# A minibinder against a DUF2169 domain-containing protein

The target was a DUF2169 domain-containing protein from Burkholderiales.

Target sequence: MRNDPTSWRWLPGRRVPGHGVASGGAADSPYPAGTIALQAPFFRARGVDLSPYFQGTLNVDLAPHLPPAVRPVFDGRLRWFGELEERFLLMPVALRHAGIVHEGLWYYPHPETKPAHFQRPTVVELLLPFIPDLALQAQVEVGFPGAG

Starting binder sequence: MILKLEFKSGSPFLGGGIAFVETKTSWIYAVMAGDQDDPKYLIITVDKKTKKPSFSTQPITDIDKPPEFLKNARPISEKDLEEFLKLLEKIFQ

Structure prediction before any mutation:
């Protein structure tokens, strides 16, 4: 009954590149690890296990659609780097590509602790298992659970 | 608890992209990270005696083969995992 796939809302989207900081690819990063990999132990301490997922976001632009509201499985503040606390929401999500559905989490650094201009509102950042052969600009569908 | 690191059916990580493992001398936090187009192992190794961390990265060149750095590793015990997580939090602060 919970998270029935037939009740999910699916929106078309296109895989777009990320900013590189979350993935650890930024040349000027002070850390050898990406942001997600550094945050994962703090999420684990708060009861959210990111071990099923590749430790980097896969970004999908849903334009012209906005993502719907989804009840988060995590809404909390982390002090994962330095003294500043950042608020994060994690929501259940799925990505469908080539007939295969991959379940994951919609990763959302809340704008109250980060400027909204870091990401277009039509772009969702997803934590998913590693998906070989999912190219940039590929057409995908993103599934959002209904109000539960 | 801690997933056994076996590479079966072509997956380099059983269950996903994070491993907490140990060797005789070290605790290892290893992750499959980066961009999904350019994946890498991010590796934090902590010496059990000195608690000194070291950081390294390693490109993933064959997704279907287990990485050499995990060949003789085993799942970390639950007791040691609690200590290791506290150390990682301090290291990342």
């Amino acid at each position: 009954m919970r998270n029935d796939p037939t009740s999910w809302r699916w929106l078309p989207g296109r895989r777009v590149p990320g900013h590189g900081v979350a993935s650890g690819g930024a040349a000027d990063s002070p850390y050898p690890a990406g942001t997600i990999a550094l945050q994962a132990p703090f999420f684990r301490a708060r009861g959210v296990d990111l071990s099923p997922y590749f430790q980097g976001t896969l970004n999908v632009d849903l334009a012209p659609h906005l993502p719907p509201a989804v009840r988060p499985v995590f809404d909390g503040r982390l002090r994962w780097f330095g003294e500043l606390e950042e608020r994060f929401l994690l929501m259940p999500v799925a990505l469908r590509h080539a007939g295969i559905v991959h379940e994951g989490l919609w990763y959302y650094p809340h704008p109250e602790t980060k400027p909204a201009h870091f990401q277009r509102p039509t772009v969702v950042e997803l934590l998913l298992p590693f998906i070989p052969d999912l190219a940039l600009q590929a057409q995908v569908e993103v599934g959002f659970p209904g109000a539960g | 608890m801690i997933l056994k690191l076996e590479f079966k059916s072509g997956s380099p990580f059983l269950g996903g992209g994070i491993a907490f493992v140990e060797t005789k001398t070290s605790w290892i936090y290893a992750v499959m990270a980066g961009d999904q187009d350019d994946p890498k192992y991010l590796i934090i190794t902590v010496d059990k005696k000195t608690k000194k961390p070291s950081f390294s990265t390693q490109p993933i060149t064959d997704i279907d083969k287990p990485p050499e750095f995990l060949k003789n590793a085993r799942p970390i015990s639950e007791k040691d995992l609690e200590e290791f997580l506290k150390l990682l939090e301090k290291i990342f602060q």

All structures and binding outcomes described here were predicted by computation, not measured.

## D35K

The first design changed binder Asp35, a loop residue that formed a salt bridge with target Arg15. Predicted binding suffered, and the starting sequence remained the baseline. The variant could not be placed reliably, but a positive lysine probably repelled the arginine.

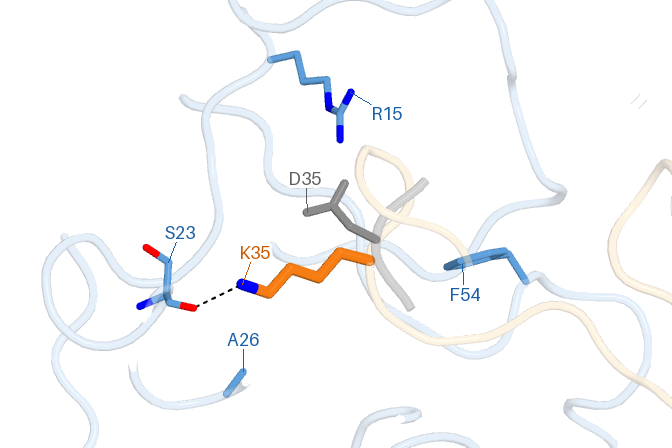
D35K near target Arg15 and Phe54, with the old side chain gray, the new one orange and target residues blue. Each close-up shows one of several predicted models, with close polar atoms joined by dashes; the text follows the consensus of the predictions, so the two can differ.

## D35Y

The same binder aspartate, the partner of target Arg15, became tyrosine. With D35Y, modelled binding weakened sharply. The new contacts were uncertain; losing the negative charge while adding a bulky ring may have explained the drop.

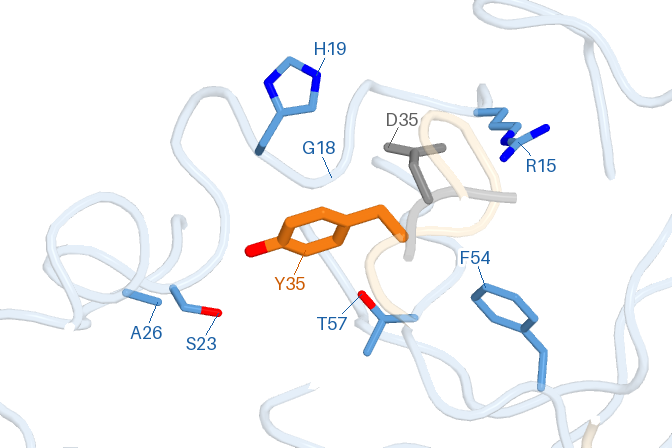
D35Y near target Arg15, His19 and Phe54.

## G34V

Binder Gly34, in the same loop, grazed target Ser23, Phe54, Gln55 and Gly56. For the G34V variant, predicted binding strength shrank greatly. No dependable arrangement emerged. The site probably lacked room for a side chain, or required a backbone shape that glycine adopts most easily.

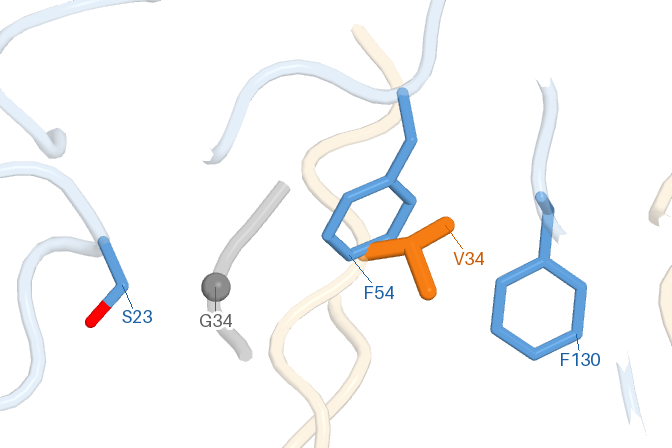
G34V laid onto the baseline pose, with target Ser23, Phe54 and Phe130.

## Q93L

The binder's terminal Gln93 hydrogen-bonded to the backbone of target Arg79. Computed binding strength for the Q93L variant seemed about level with the baseline, and the change was not kept. Leucine rested against target Phe42 instead, perhaps trading a polar contact for a comparable hydrophobic one.

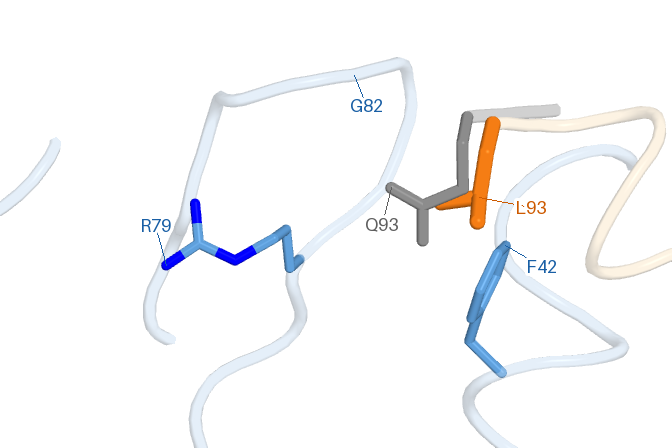
Q93L with target Phe42, Arg79 and Gly82.

## I18V

Ile18, on the binder's first strand, lay against target Leu50, Ser51 and Gln55. On shortening it to valine, predicted binding suffered badly. The binder's placement became doubtful, suggesting that isoleucine's extra carbon was needed to fill this patch.

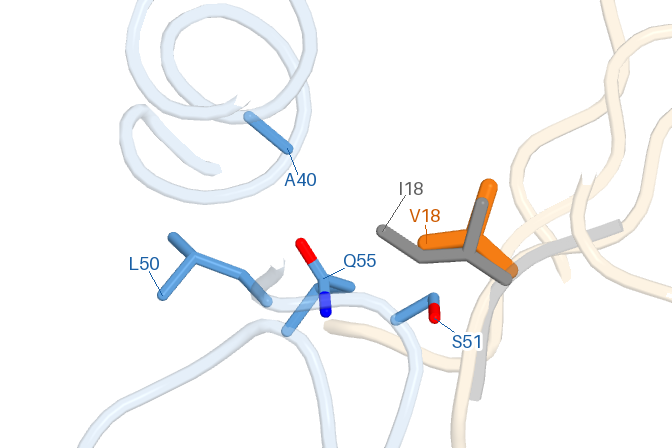
I18V beside target Leu50, Ser51 and Gln55.

## Q36E

Binder loop residue Gln36 touched target Phe54 and Phe130 and hydrogen-bonded to the backbone of target Pro129 and Ile131. With Q36E, modelled binding weakened, and the geometry was unresolved. Glutamate has a similar shape but cannot donate side-chain hydrogen bonds, and its charge probably sat poorly beside the aromatic rings.

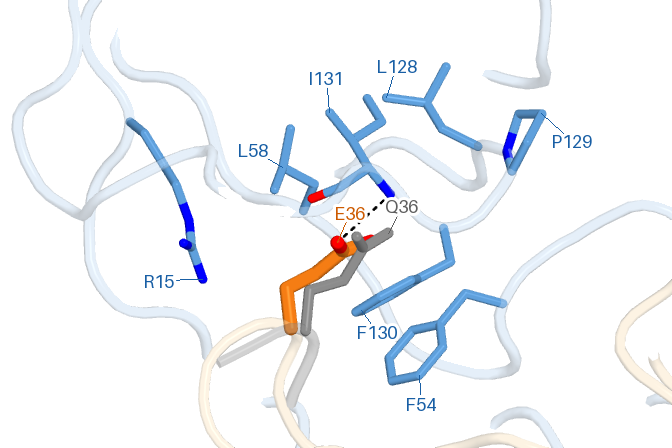
Q36E among target Phe54, Pro129, Phe130 and Ile131.

## P39A

Pro39, further along the binder loop, also leaned on target Phe54 and Phe130. For the P39A variant, the expected strength of binding shrank. No trustworthy contacts emerged, but alanine plausibly offered less surface to the rings and loosened the loop.

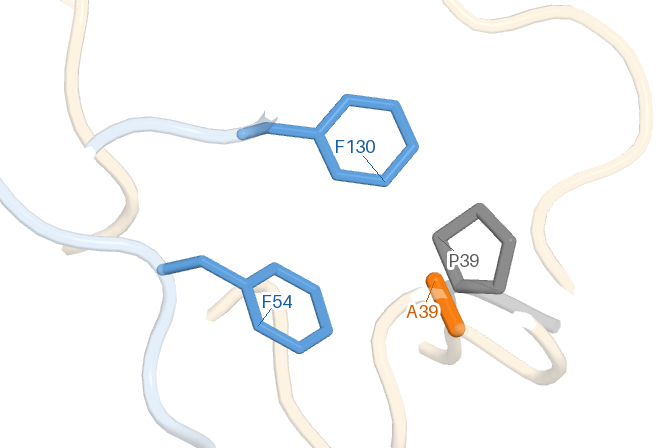
P39A beside target Phe54 and Phe130.

## G34M

Methionine replaced binder Gly34, which skimmed target Ser23 and the stretch from Phe54 to Gly56. Predicted binding strength seemed far lower than for the baseline, with no settled placement. Even a flexible, unbranched side chain apparently did not fit.

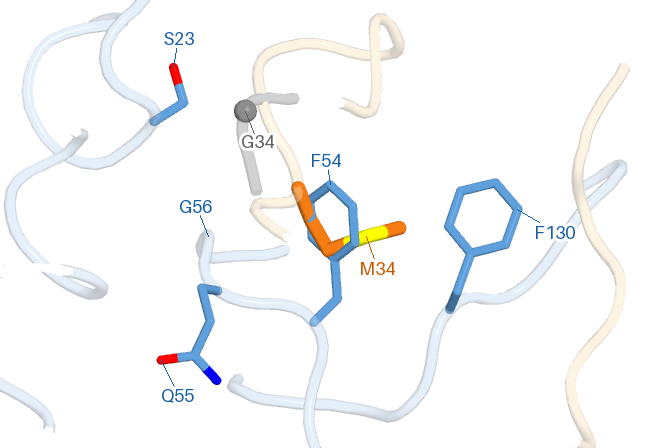
G34M overlaid on the baseline pose, with target Ser23, Phe54, Gln55 and Gly56.

## G17V/Q93E

Binder Gly17 shared a backbone hydrogen bond with target Ser51, while binder Gln93 bonded to the backbone of target Arg79. In the case of G17V/Q93E, computed binding suffered, and the complex was poorly defined. Valine may have strained the loop, but the effects of the two changes could not be separated.

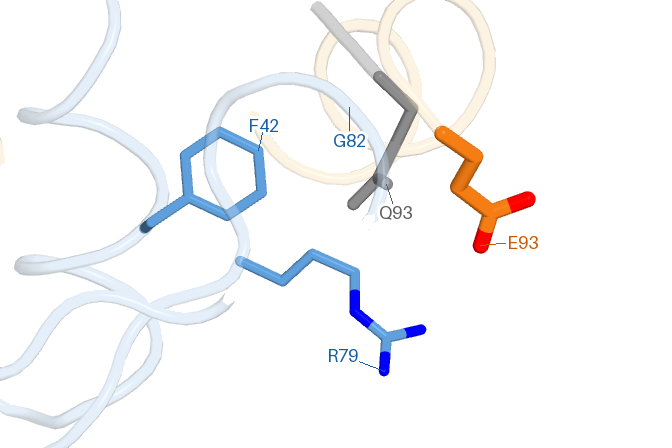
Q93E laid onto the baseline pose, near target Phe42, Arg79 and Gly82.

## G34N/E89V

This design changed binder Gly34, which brushed target Gln55 and its neighbors, and the binder helix's Glu89, which rested on target Phe42. With G34N/E89V, predicted binding weakened greatly, leaving no reliable contacts. The earlier glycine replacements made asparagine the likelier cause, although valine may have contributed.

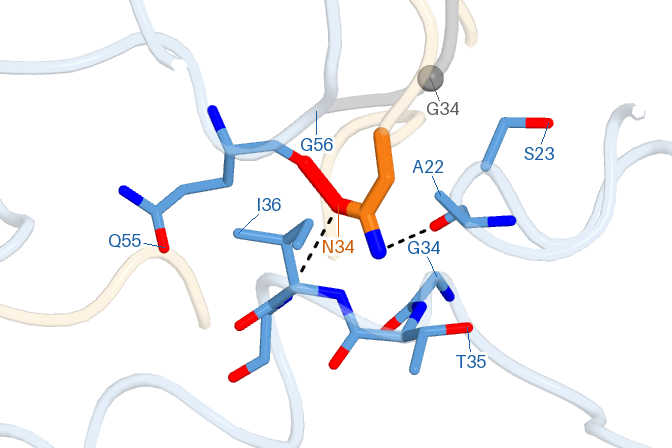
Binder change G34N near target Ser23, Gln55 and Gly56.

## D35E

Binder Asp35, salt-bridged to target Arg15, was lengthened to glutamate. For this variant, the modelled strength of binding persisted, and the baseline stayed unchanged. Glu35 lost the bridge and only grazed target Ser23, Phe54 and Thr57, while binder Gln36 gained contact with target Leu58. Negative charge here may have mattered more than the exact pairing, or the added packing may have compensated.

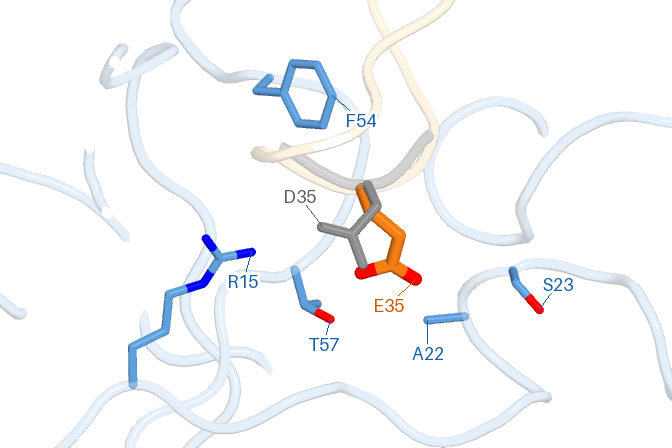
D35E with target Arg15, Ser23, Phe54 and Thr57.

## A33I

Ala33, on the binder's second strand, sat against target Gln55. Predicted binding strength for the A33I variant seemed far below the baseline. Its placement was uncertain, but the larger branched side chain probably crowded a closely fitted stretch.

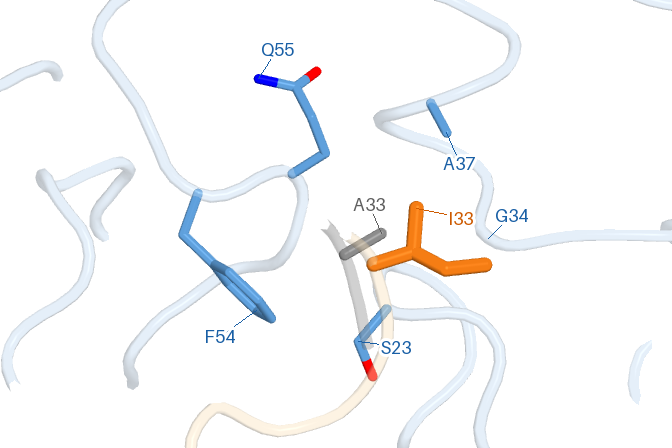
A33I near target Ala37, Phe54 and Gln55.

## Y29R/E89K

Binder Tyr29 hydrogen-bonded to the backbone of target Ala37 and lay against target Pro41; binder Glu89 touched target Phe42. As for Y29R/E89K, computed binding suffered, and no convincing arrangement resulted. Losing the aromatic ring against proline was a plausible cause, though this design isolated neither change.

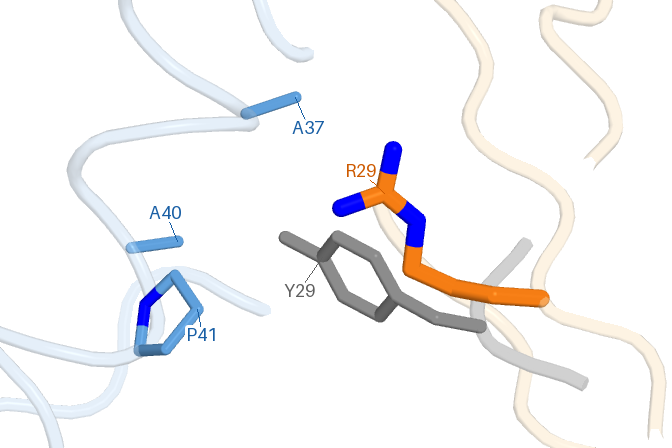
Y29R beside target Ala37, Ala40 and Pro41.

## I18F

Binder Ile18, nestled against target Leu50, Ser51 and Gln55, became phenylalanine. With I18F, predicted binding weakened severely, and its contacts could not be established. Since valine had also fared badly, the site appeared to select for shape as well as hydrophobicity.

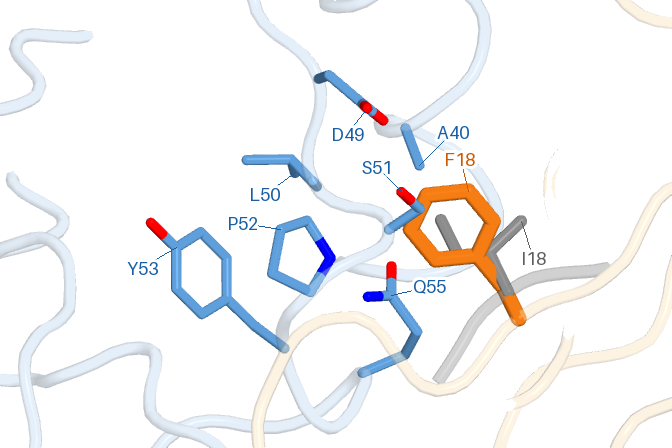
I18F overlaid on the baseline pose, with target Leu50, Ser51 and Gln55.

## V31T

Val31, on the binder's second strand, contacted target Gln55. For the V31T variant, the predicted strength of binding grew greatly, and this design became the baseline.

Thr31 touched both Ala37 and Gln55 of the target. Binder Tyr29 gained packing against target Ala37, and backbone hydrogen bonds appeared from binder Gly34 to target Gln55 and from binder Phe92 to target Phe81. Binder Gln93 lost its bond to target Arg79. Threonine keeps valine's branched shape but swaps a methyl for a hydroxyl, which probably suited the partly polar surroundings and let the strand seat better, although no interface hydrogen bond was assigned to that hydroxyl.

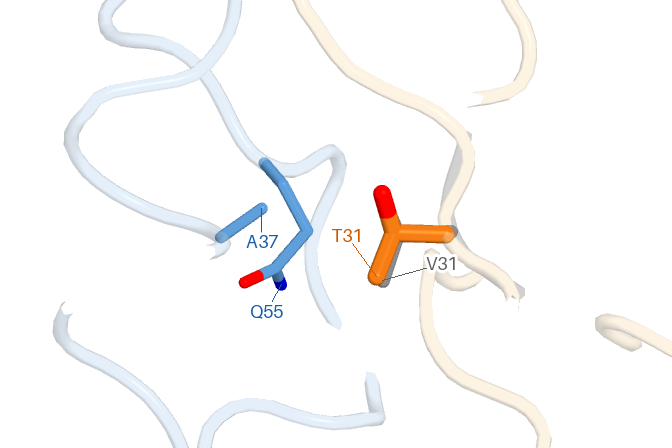
V31T with target Ala37 and Gln55.

## L85V/E89K

In the new baseline's helix, binder Leu85 lay against target Arg44, while binder Glu89 touched target Phe42 and formed a salt bridge with target Arg46. Modelled binding strength for the L85V/E89K variant seemed higher than for the baseline, and both changes were carried forward.

Val85 now met target Pro41, and Lys89 lay along target Pro41, Phe42 and Ala45 without the salt bridge. Binder Ile18 gained a backbone hydrogen bond with target Ser51, binder Gln93 regained its bond to target Arg79, and binder Phe92 lost its bond to target Phe81. Nonpolar packing between the helices, including lysine's long hydrocarbon stem, may have outweighed the losses, but neither change could be credited alone.

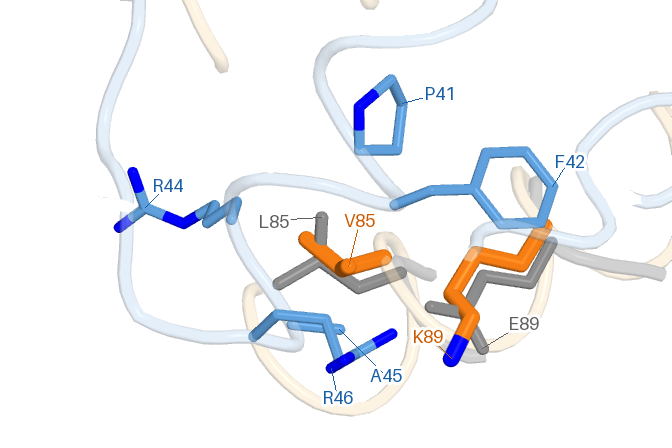
L85V/E89K facing target Pro41, Phe42, Arg44, Ala45 and Arg46.

## P39I

Binder Pro39 still rested on target Phe54 and Phe130. On its change to isoleucine, predicted binding suffered heavily. Ile39 reached the same rings, but the binder shifted and its Phe20 lost contact with target Arg44. Together with the alanine result, this suggested a need for proline's compact, rigid ring.

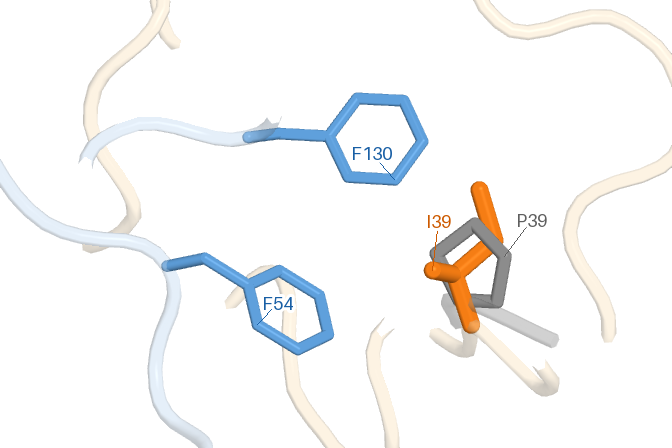
P39I against target Phe54 and Phe130.

## T31I

Binder Thr31, touching target Ala37 and Gln55, became isoleucine. With T31I, computed binding weakened sharply, so threonine stayed. Ile31 kept those partners, but the binder moved: its Gly17 and Ile18 lost their backbone bonds to target Ser51, and Ile18 its packing there. New contacts from binder Gln36, Asp37 and Leu88 to target Leu128, Leu136 and Phe42, respectively, did not compensate. The larger nonpolar side chain probably pushed the strands out of position.

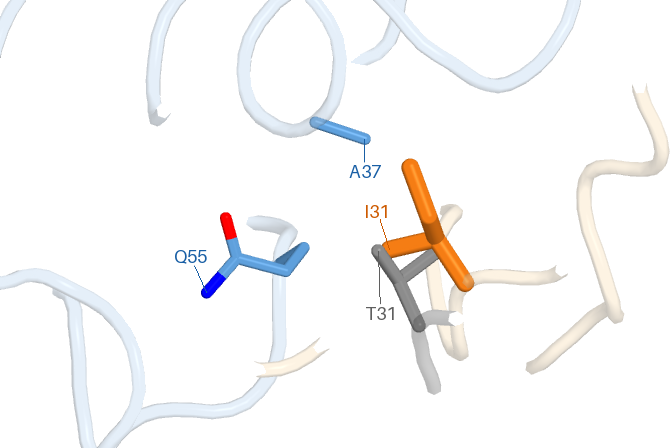
T31I with target Ala37 and Gln55.

## The resulting design and what the predictions favored

The best design overall was V31T/L85V/E89K. It was predicted to bind far better than the start, with a confidently modelled interface.

Final sequence: MILKLEFKSGSPFLGGGIAFVETKTSWIYATMAGDQDDPKYLIITVDKKTKKPSFSTQPITDIDKPPEFLKNARPISEKDLEEFVKLLKKIFQ

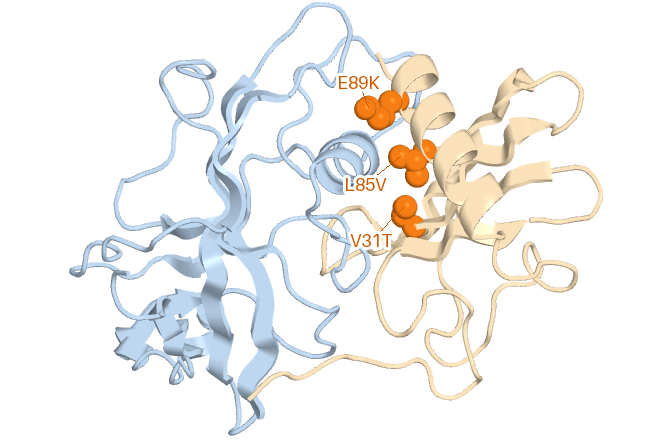
The whole final complex, with the target pale blue, the binder pale orange and the side chains that differ from the start as orange spheres.

The predictions favored a close fit around target Gln55: a small polar threonine at binder position 31, alanine at 33 and glycine at 34, with binder Met32 and Gly34 supplying backbone hydrogen bonds. Isoleucine at binder position 18 suited target Leu50 and Ser51. Target Phe54 and Phe130 were best met by a neutral glutamine at binder position 36 and proline at 39, and the area around target Arg15 by either acidic residue at 35.

Against the target helix bearing Pro41 and Phe42, the favored binder presented aromatic Tyr29 and Phe92 alongside the Val85 and Lys89 pair, while its terminal residue tolerated leucine. The predictions argued against extra bulk at binder positions 31, 33 and 34, resizing Ile18, replacing Pro39, making Gln36 acidic, or giving up the negative charge at 35.